An antibody Fv at the surface of a Bacillota hydrolase

The starting design was an antibody Fv that lay across helices and loops of its target, a hydrolase from Bacillota. All structures and binding effects described here were computed, not measured.

Target: MNLYISDLHFGHKAVIDFEHRPFSGIDEMDAVLIQLWNSRVTKNDQVYILGDFAFHNKKPYSWYLKQLRGQKHLVIGNHDKKLLKDAEAMSYFVSVDNYLEVTDCQSRIILSHYPIAEWNNFHHGSYLIYGHIHNRTDEAYQYMKQFDRALNAGACINNYTPSSLNELVRNNQIFKKNN

Starting design: VH: DVQLQESGPSLVKPSQTLSLTCSVTGDSDTKFAWSWIRKFPGNRLEYMGYVNIRGSTNYNPSLKSRISITRDTSKNQYYLDLNSVTTEDTATYYCANNGFDYWGQGTLVTVSA VL: DIVLTQSPATLSVTPGNSVSLSCRASQSVYLMLHWYQQKSHESPRLLIKYASSRESGIPSRFSGSGSGTDFTLSINSVETEDFGMYFCQQQRVGLITFGGGTKLEIK

A model of the two together, with the target as the first chain:
Amino acid sequence: MNLYISDLHFGHKAVIDFEHRPFSGIDEMDAVLIQLWNSRVTKNDQVYILGDFAFHNKKPYSWYLKQLRGQKHLVIGNHDKKLLKDAEAMSYFVSVDNYLEVTDCQSRIILSHYPIAEWNNFHHGSYLIYGHIHNRTDEAYQYMKQFDRALNAGACINNYTPSSLNELVRNNQIFKKNN
Amino acid sequence: DVQLQESGPSLVKPSQTLSLTCSVTGDSDTKFAWSWIRKFPGNRLEYMGYVNIRGSTNYNPSLKSRISITRDTSKNQYYLDLNSVTTEDTATYYCANNGFDYWGQGTLVTVSA
Amino acid sequence: DIVLTQSPATLSVTPGNSVSLSCRASQSVYLMLHWYQQKSHESPRLLIKYASSRESGIPSRFSGSGSGTDFTLSINSVETEDFGMYFCQQQRVGLITFGGGTKLEIK
Repeated sequence: MNLYISDLHFGHKAVIDFEHRPFSGIDEMDAVLIQLWNSRVTKNDQVYILGDFAFHNKKPYSWYLKQLRGQKHLVIGNHDKKLLKDAEAMSYFVSVDNYLEVTDCQSRIILSHYPIAEWNNFHHGSYLIYGHIHNRTDEAYQYMKQFDRALNAGACINNYTPSSLNELVRNNQIFKKNN
Repeated sequence: DVQLQESGPSLVKPSQTLSLTCSVTGDSDTKFAWSWIRKFPGNRLEYMGYVNIRGSTNYNPSLKSRISITRDTSKNQYYLDLNSVTTEDTATYYCANNGFDYWGQGTLVTVSA
Repeated sequence: DIVLTQSPATLSVTPGNSVSLSCRASQSVYLMLHWYQQKSHESPRLLIKYASSRESGIPSRFSGSGSGTDFTLSINSVETEDFGMYFCQQQRVGLITFGGGTKLEIK
């Protein structure tokens, strides 16, 4: 099964404030993120991380990656520069790209860390799954809100859990209705 | 340890703006997002919104046209403004952190003519 | 909106007996459900995170269970200090709502 999540921000104290994450600190956040991932993800699942895996983390990237189930794919985000230089950590990824296209239950899926205004096969019912903007409701969000097939995979709006295409659709509908 | 205390007027007239302050003392790490929650007569709790350290906010859609939450990090203070109040805004108002593990003592605000 | 319905509204119990408090969500909230206690003239106190994870310092007689739409807070051998209001709260997709509460009172 294909599962998607972006902007986990393992180890990042400030993101707890920025996004109003329901954690008392880094240790609780990291433990709960791992628990929720492993409660959803099985060994054979394909998990697409749409960037910003960890930031300002004091623990090695491999410490997180070895605990996370499933076949992991990285779509590179703006905070992944140090991760890309860590050879041990990079060995945990099946694929690493700045941009990726996949098929999910007969649907074409475009994977990007950034929201983009139009994507491949836009007029043929393809989905965009993106990250980067987290739970912000500024101008970029207001533009992306118009498109039912543009799905924000940010952890903060997807229950901090890797999510299927259908779960992303539902979570985005709920977020849009209230923002 | 962190301590939160709400302050402001206990009585506000209809159509006025309800203005409250949350003062944070103890641990001086001002990097937590802070929320406002209110409890109506009859024990119903309503989440109102938050402000983060960068001044970004998120509000309950039911209040979005009337609410403003701001902060002054130099004073470790957080402010709630609720415009155009009615008697239905009578409640005990709390500030709390993002994990909801720290709450203020609460302040009762009565809206009446 | 995701509505949380708590039942019963009031629960009378003799200290030493065990009770269960129900919280039902109008839509699945997965594990994003938390429990609070509020005693008279006090602020809410966080008891349980993520349906079943007891907060530090909370007595082991408190436990939580459930997922999706049906959640339970259990109190084994209720003590006199346990009387007060109990609220559930959900945080699916960053949306925060509270249940209507259950009053736990001495029989």

With each chain numbered sequentially, the heavy chain gathered around target Asp17, Phe18 and His20. The light chain covered target Pro22, Phe23 and Val32 and reached a second patch around Asn159, Asn171 and Ile174. This design served as the current lead until a variant surpassed it.

With heavy-chain Lys31 to Pro, heavy-chain Arg54 to Leu and light-chain Arg92 to Leu in place, predicted binding was far worse. Lys31 had only grazed target Asp17, but Arg54 had rested on Phe18, and Arg92 had hydrogen-bonded to Asn171. No reliable pose emerged to separate their effects.

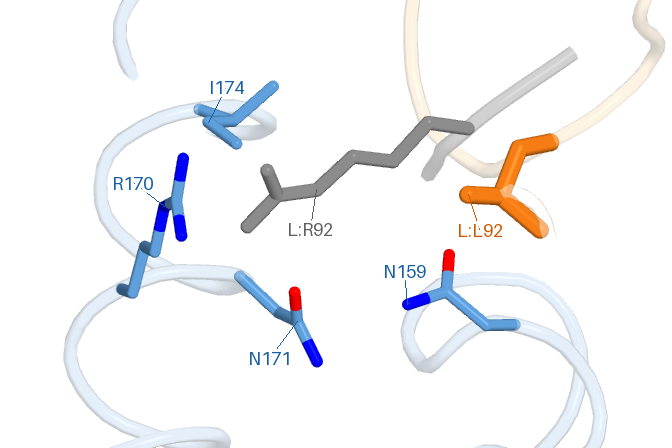
Light-chain Arg92 to Leu near target Arg170 and Asn171, with the old side chain gray, the new one orange and target residues blue. Here and below, any dashes link polar atoms that lie close in one sampled model; the text counts only contacts that most of the models share.

All told, the variant combining heavy-chain Ile53 to Thr, heavy-chain Asn58 to Leu and light-chain Leu31 to Pro was predicted to bind much more weakly. The original residues had met target Asp17 and Phe18, Asn179, and Leu36, respectively. The new placement was uncertain, though leucine could not have reproduced the side-chain hydrogen bonding of asparagine.

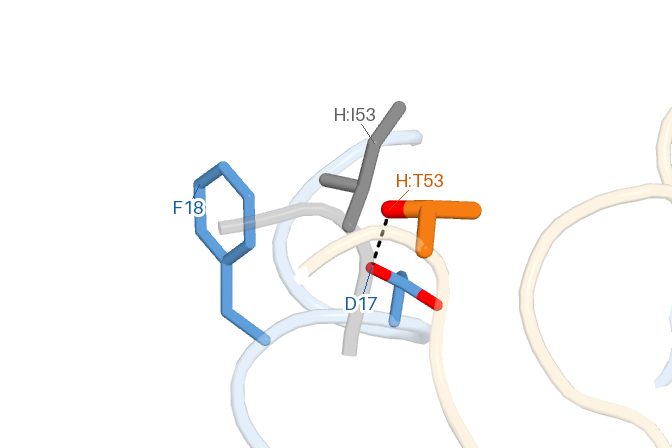
Heavy-chain Ile53 to Thr beside target Asp17 and Phe18.

Against the current lead, heavy-chain Asn97 to Gln with light-chain Lys49 to His was computed to be far worse. Asn97 had scarcely reached target His20, whereas Lys49 had formed a salt bridge with Glu28. The pose was unresolved, but shorter, mostly neutral histidine probably served that acid poorly.

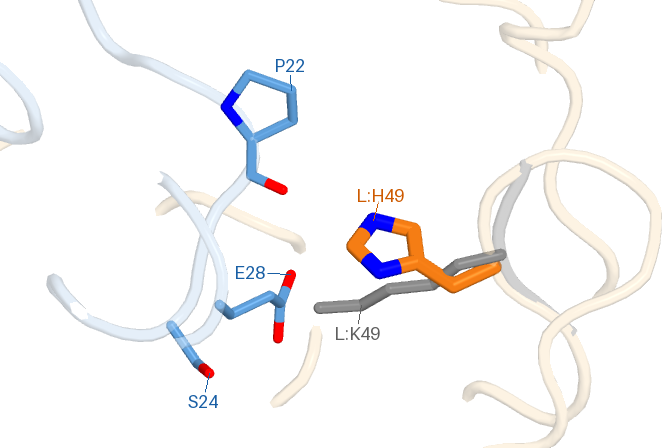
Light-chain Lys49 to His near target Glu28, laid onto the earlier design's pose.

With heavy-chain Tyr50 to Ser, Asn58 to Gln and Asn98 to Gly, the binder was expected to bind worse. Ser50 lost tyrosine's hydrogen bond to target Asn135 and most of its contact with His20, while Gly98 gave up bonds to the Ile16 and Arg21 backbone. Gln58 traded Asn179 for His20, apparently too little compensation.

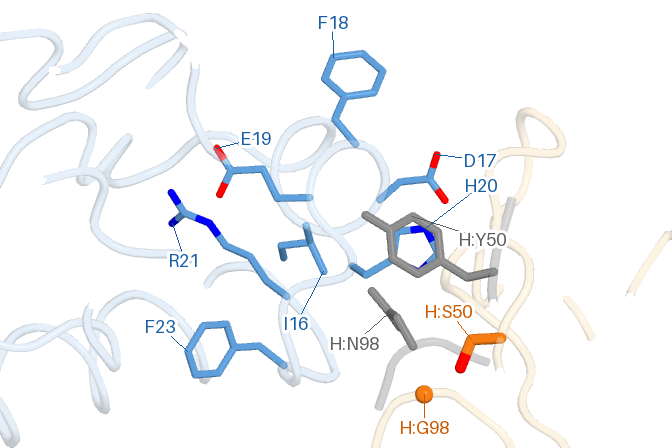
Heavy-chain Asn98 to Gly and Tyr50 to Ser around target Ile16, His20 and Arg21.

The variant pairing heavy-chain Ala33 to Met with light-chain Tyr30 to Leu had much weaker predicted binding. Ala33 had nestled against target Asp17 and His20, and Tyr30 against Asn159. Methionine may have been too bulky, although no dependable pose showed this.

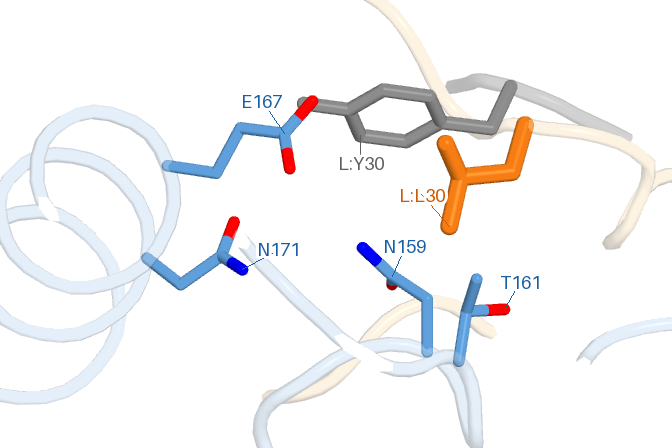
Light-chain Tyr30 to Leu near target Asn159 and Glu167, laid onto the earlier design's pose.

Relative to the current lead, heavy-chain Arg54 to Ser with light-chain Arg92 to Glu and Ile96 to Arg fared far worse in prediction. Glu92 replaced a like-charge encounter with target Arg170 by a salt bridge, and Arg96 gained hydrogen bonds to His20. Ser54, however, let go of Phe18. That loss, or the cost of burying new charges, may have outweighed the gains.

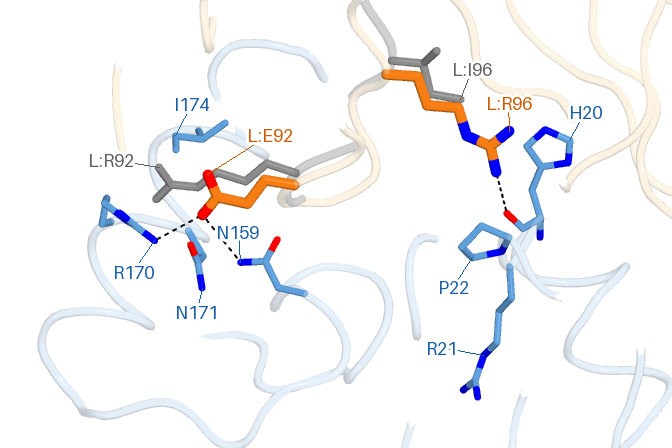
Light-chain Arg92 to Glu and Ile96 to Arg near target Arg170, Asn159 and His20.

With light-chain Gln91 to Glu and Arg92 to His in place, predicted binding improved, and this variant became the current lead. Glu91 still lay against target Pro22. His92 left Asn171 and Ile174 to hydrogen-bond with Asn159, while light-chain Tyr30 gained a bond to Glu167. Removing the positive charge beside target Arg170 plausibly helped, though earlier variants had done so without benefit.

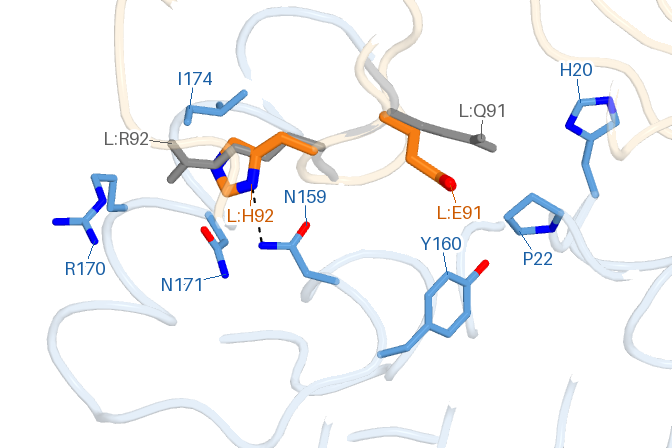
Light-chain Arg92 to His and Gln91 to Glu near target Asn159, Arg170 and Pro22.

Overall, the variant with heavy-chain Arg54 to Tyr and light-chain Tyr50 to His was predicted to bind far more weakly. Tyr54 still met target Phe18, and His50 still met Phe23 and Val32. Heavy-chain Asn98 lost a bond to the Phe23 backbone and heavy-chain Phe32 left Ile16, but these changes hardly explained so large a drop.

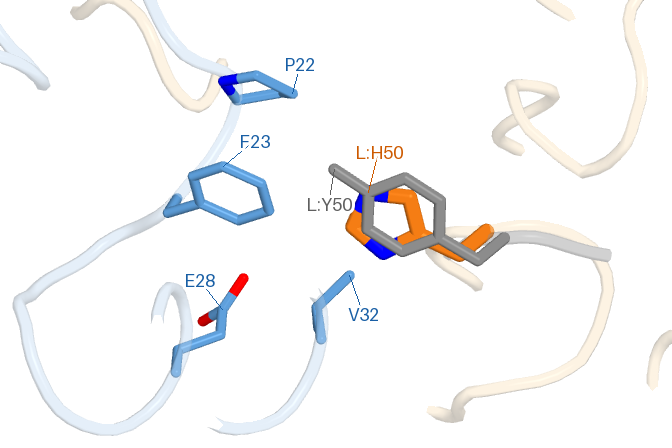
Light-chain Tyr50 to His beside target Phe23 and Val32.

Compared with the current lead, heavy-chain Ala33 to Thr with light-chain Lys49 to Asn was modelled as far worse. No clear pose resulted. Branched threonine may have crowded target Asp17 and His20, and neutral asparagine could not preserve the salt bridge to Glu28.

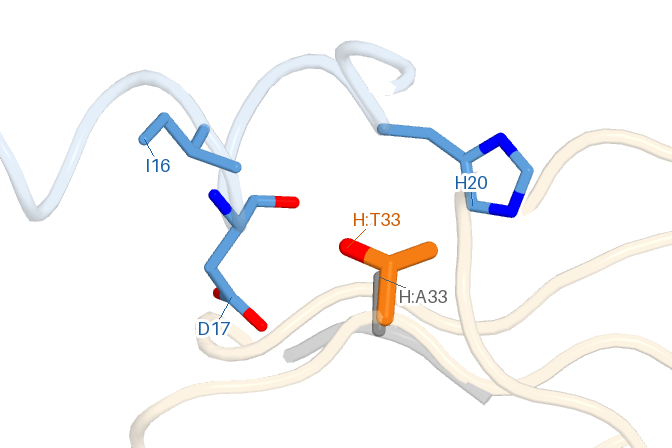
Heavy-chain Ala33 to Thr near target Asp17 and His20, laid onto the earlier design's pose.

With light-chain Glu91 to Asp and Val93 to Asp, expected binding fell steeply. Glu91 had contacted target Pro22, and Val93 had sat among Ile157, Asn171, Ile174 and Phe175. The complex was not reliably placed, but burying a carboxylate in that largely nonpolar pocket would probably have been costly.

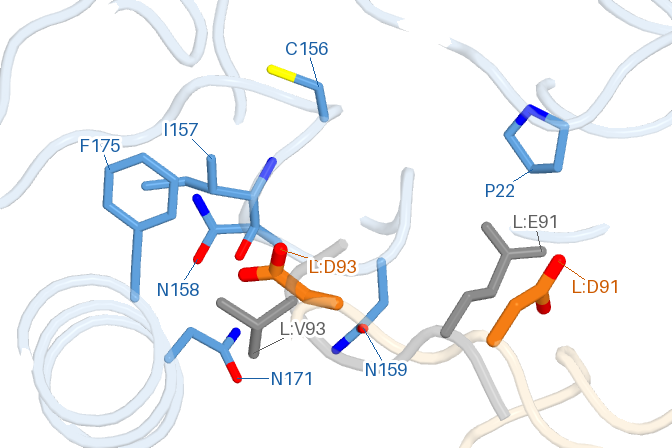
Light-chain Val93 to Asp and Glu91 to Asp near target Ile157, Phe175 and Pro22.

Taken together, heavy-chain Phe32 to Gly and Ala33 to Ser gave stronger predicted binding and a new current lead. Gly32 surrendered the ring's packing on target Lys13, Ile16 and Asp17. Ser33 stayed against Asp17 and His20, losing a backbone bond to the former but gaining a hydrogen bond to the latter. A small hydroxyl seemed to suit this spot, although neither mutation was tried alone.

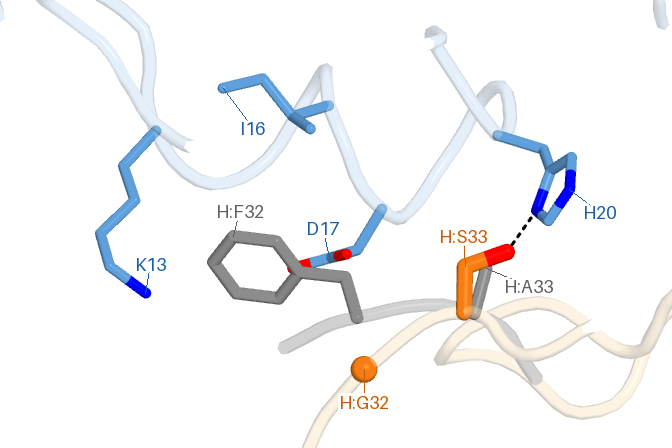
Heavy-chain Ala33 to Ser and Phe32 to Gly near target Ile16, Asp17 and His20.

Set against the current lead, heavy-chain Arg54 to Asp with light-chain Tyr50 to Asp was computed to be far worse, and yielded no trustworthy pose. Arg54 had covered target Phe18, and Tyr50 had covered Phe23, Val32 and Leu36. Short acids were likely poor partners for these hydrophobic surfaces.

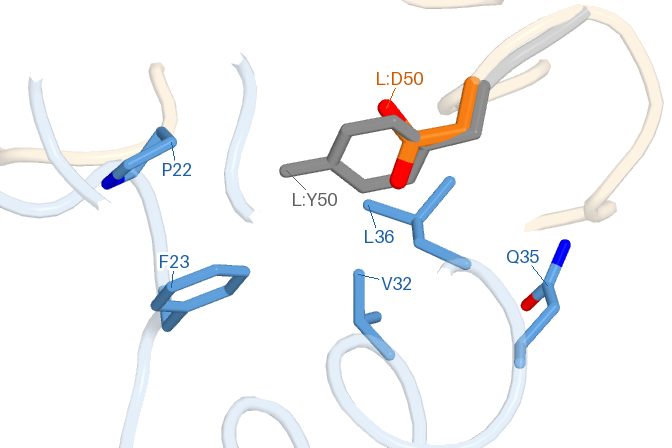
Light-chain Tyr50 to Asp near target Phe23, Val32 and Leu36, laid onto the earlier design's pose.

With heavy-chain Asp29 to Ser and Asn52 to Leu, the binder was predicted to bind much worse. Its position was uncertain, but serine lacked the charge for Asp29's salt bridge to target Lys13, and leucine lacked the amide for Asn52's bond to the Phe18 backbone.

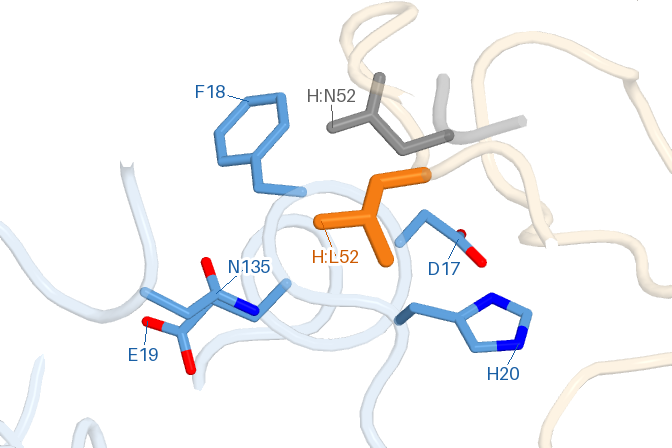
Heavy-chain Asn52 to Leu near target Asp17 and Phe18, laid onto the earlier design's pose.

The variant carrying heavy-chain Gly99 to Tyr and light-chain Tyr30 to Phe had far weaker computed binding and no settled pose. Gly99 had only brushed target Pro22 and Phe23, perhaps with too little room for a ring. Phe30 lacked the hydroxyl of Tyr30, which by then hydrogen-bonded to target Arg170.

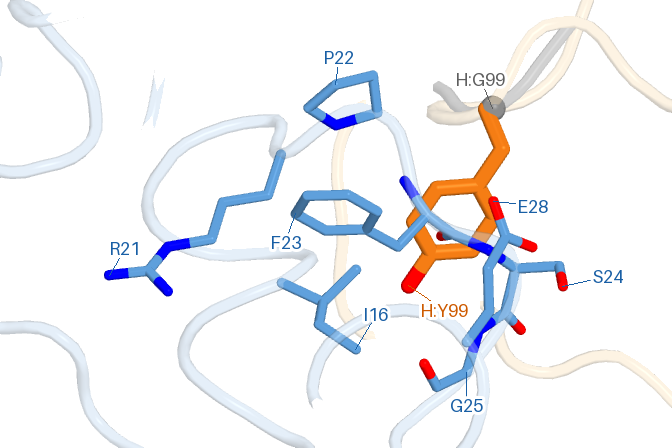
Heavy-chain Gly99 to Tyr near target Pro22 and Phe23, laid onto the earlier design's pose.

Beside the current lead, light-chain Gln27 to Lys with Leu95 to Ile was far worse in prediction. Gln27 had been marginal, but Leu95 had leaned on target Ile174 and Asn178. The binder shifted, and neither new residue held a lasting contact. Altered branching or added charge could have been responsible.

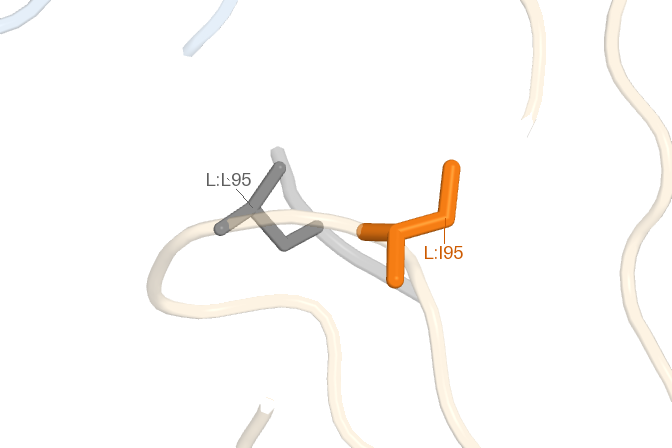
Light-chain Leu95 to Ile, with the old binder laid onto the new pose and no target residue close enough to draw.

With heavy-chain Asp29 to Glu, Ile53 to Ser and Gly99 to Ala, predicted binding improved, and the variant became the current lead. Glu29 exchanged the salt bridge with target Lys13 for a backbone hydrogen bond and packing on Gly25. Ser53 traded nonpolar contact with Asp17 and Phe18 for hydrogen bonds to Asp17, and Ala99 settled against Phe23. Any of these might have supplied the gain.

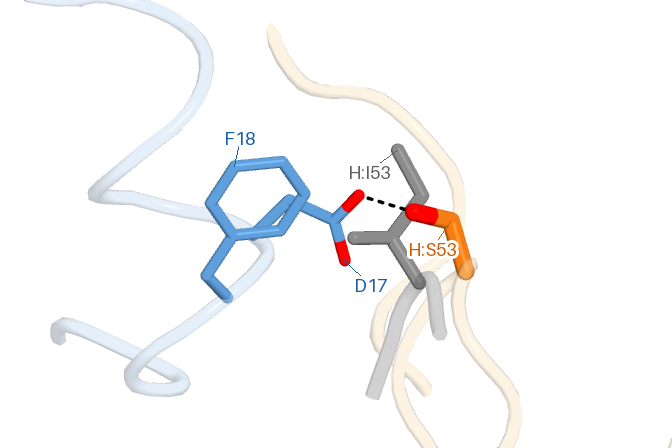
Heavy-chain Ile53 to Ser beside target Asp17 and Phe18.

This was the best design overall, confidently modelled and predicted to bind far better than the start. It carried heavy-chain Glu29, Gly32, Ser33, Ser53 and Ala99 with light-chain Glu91 and His92.

Final design: VH: DVQLQESGPSLVKPSQTLSLTCSVTGDSETKGSWSWIRKFPGNRLEYMGYVNSRGSTNYNPSLKSRISITRDTSKNQYYLDLNSVTTEDTATYYCANNAFDYWGQGTLVTVSA VL: DIVLTQSPATLSVTPGNSVSLSCRASQSVYLMLHWYQQKSHESPRLLIKYASSRESGIPSRFSGSGSGTDFTLSINSVETEDFGMYFCQQEHVGLITFGGGTKLEIK

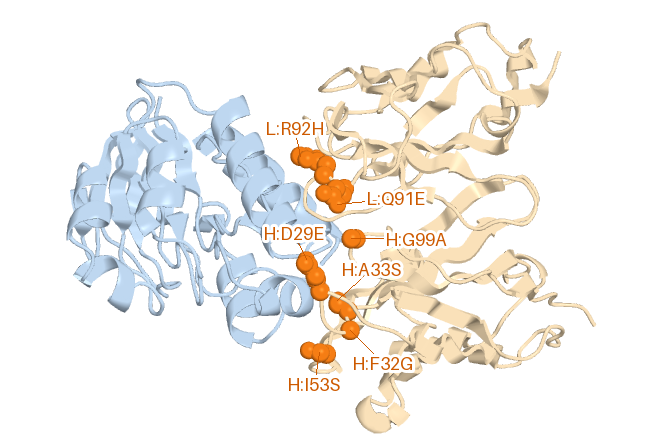
The whole final complex, with the target pale blue, the binder pale orange and side chains that differ from the start as orange spheres.

Because mutations always came in groups, individual preferences remained inferences. Around target Asp17, Phe18 and His20, the predictions favored small hydrogen-bonding residues, namely heavy-chain Ser33, Ser35, Asn52, Ser53 and Asn98, flanked by Tyr50 and Arg54. Target Phe23 suited a small heavy-chain Ala99 and an aromatic light-chain Tyr50. Elsewhere on the light chain, the predictions favored Lys49 opposite target Glu28, His92 bonding to Asn159, and nonpolar Val93 and Leu95 against Ile174. They disfavored variants that put bulk at heavy-chain positions 33 or 99, placed acids on hydrophobic patches, or replaced heavy-chain Arg54 or light-chain Lys49.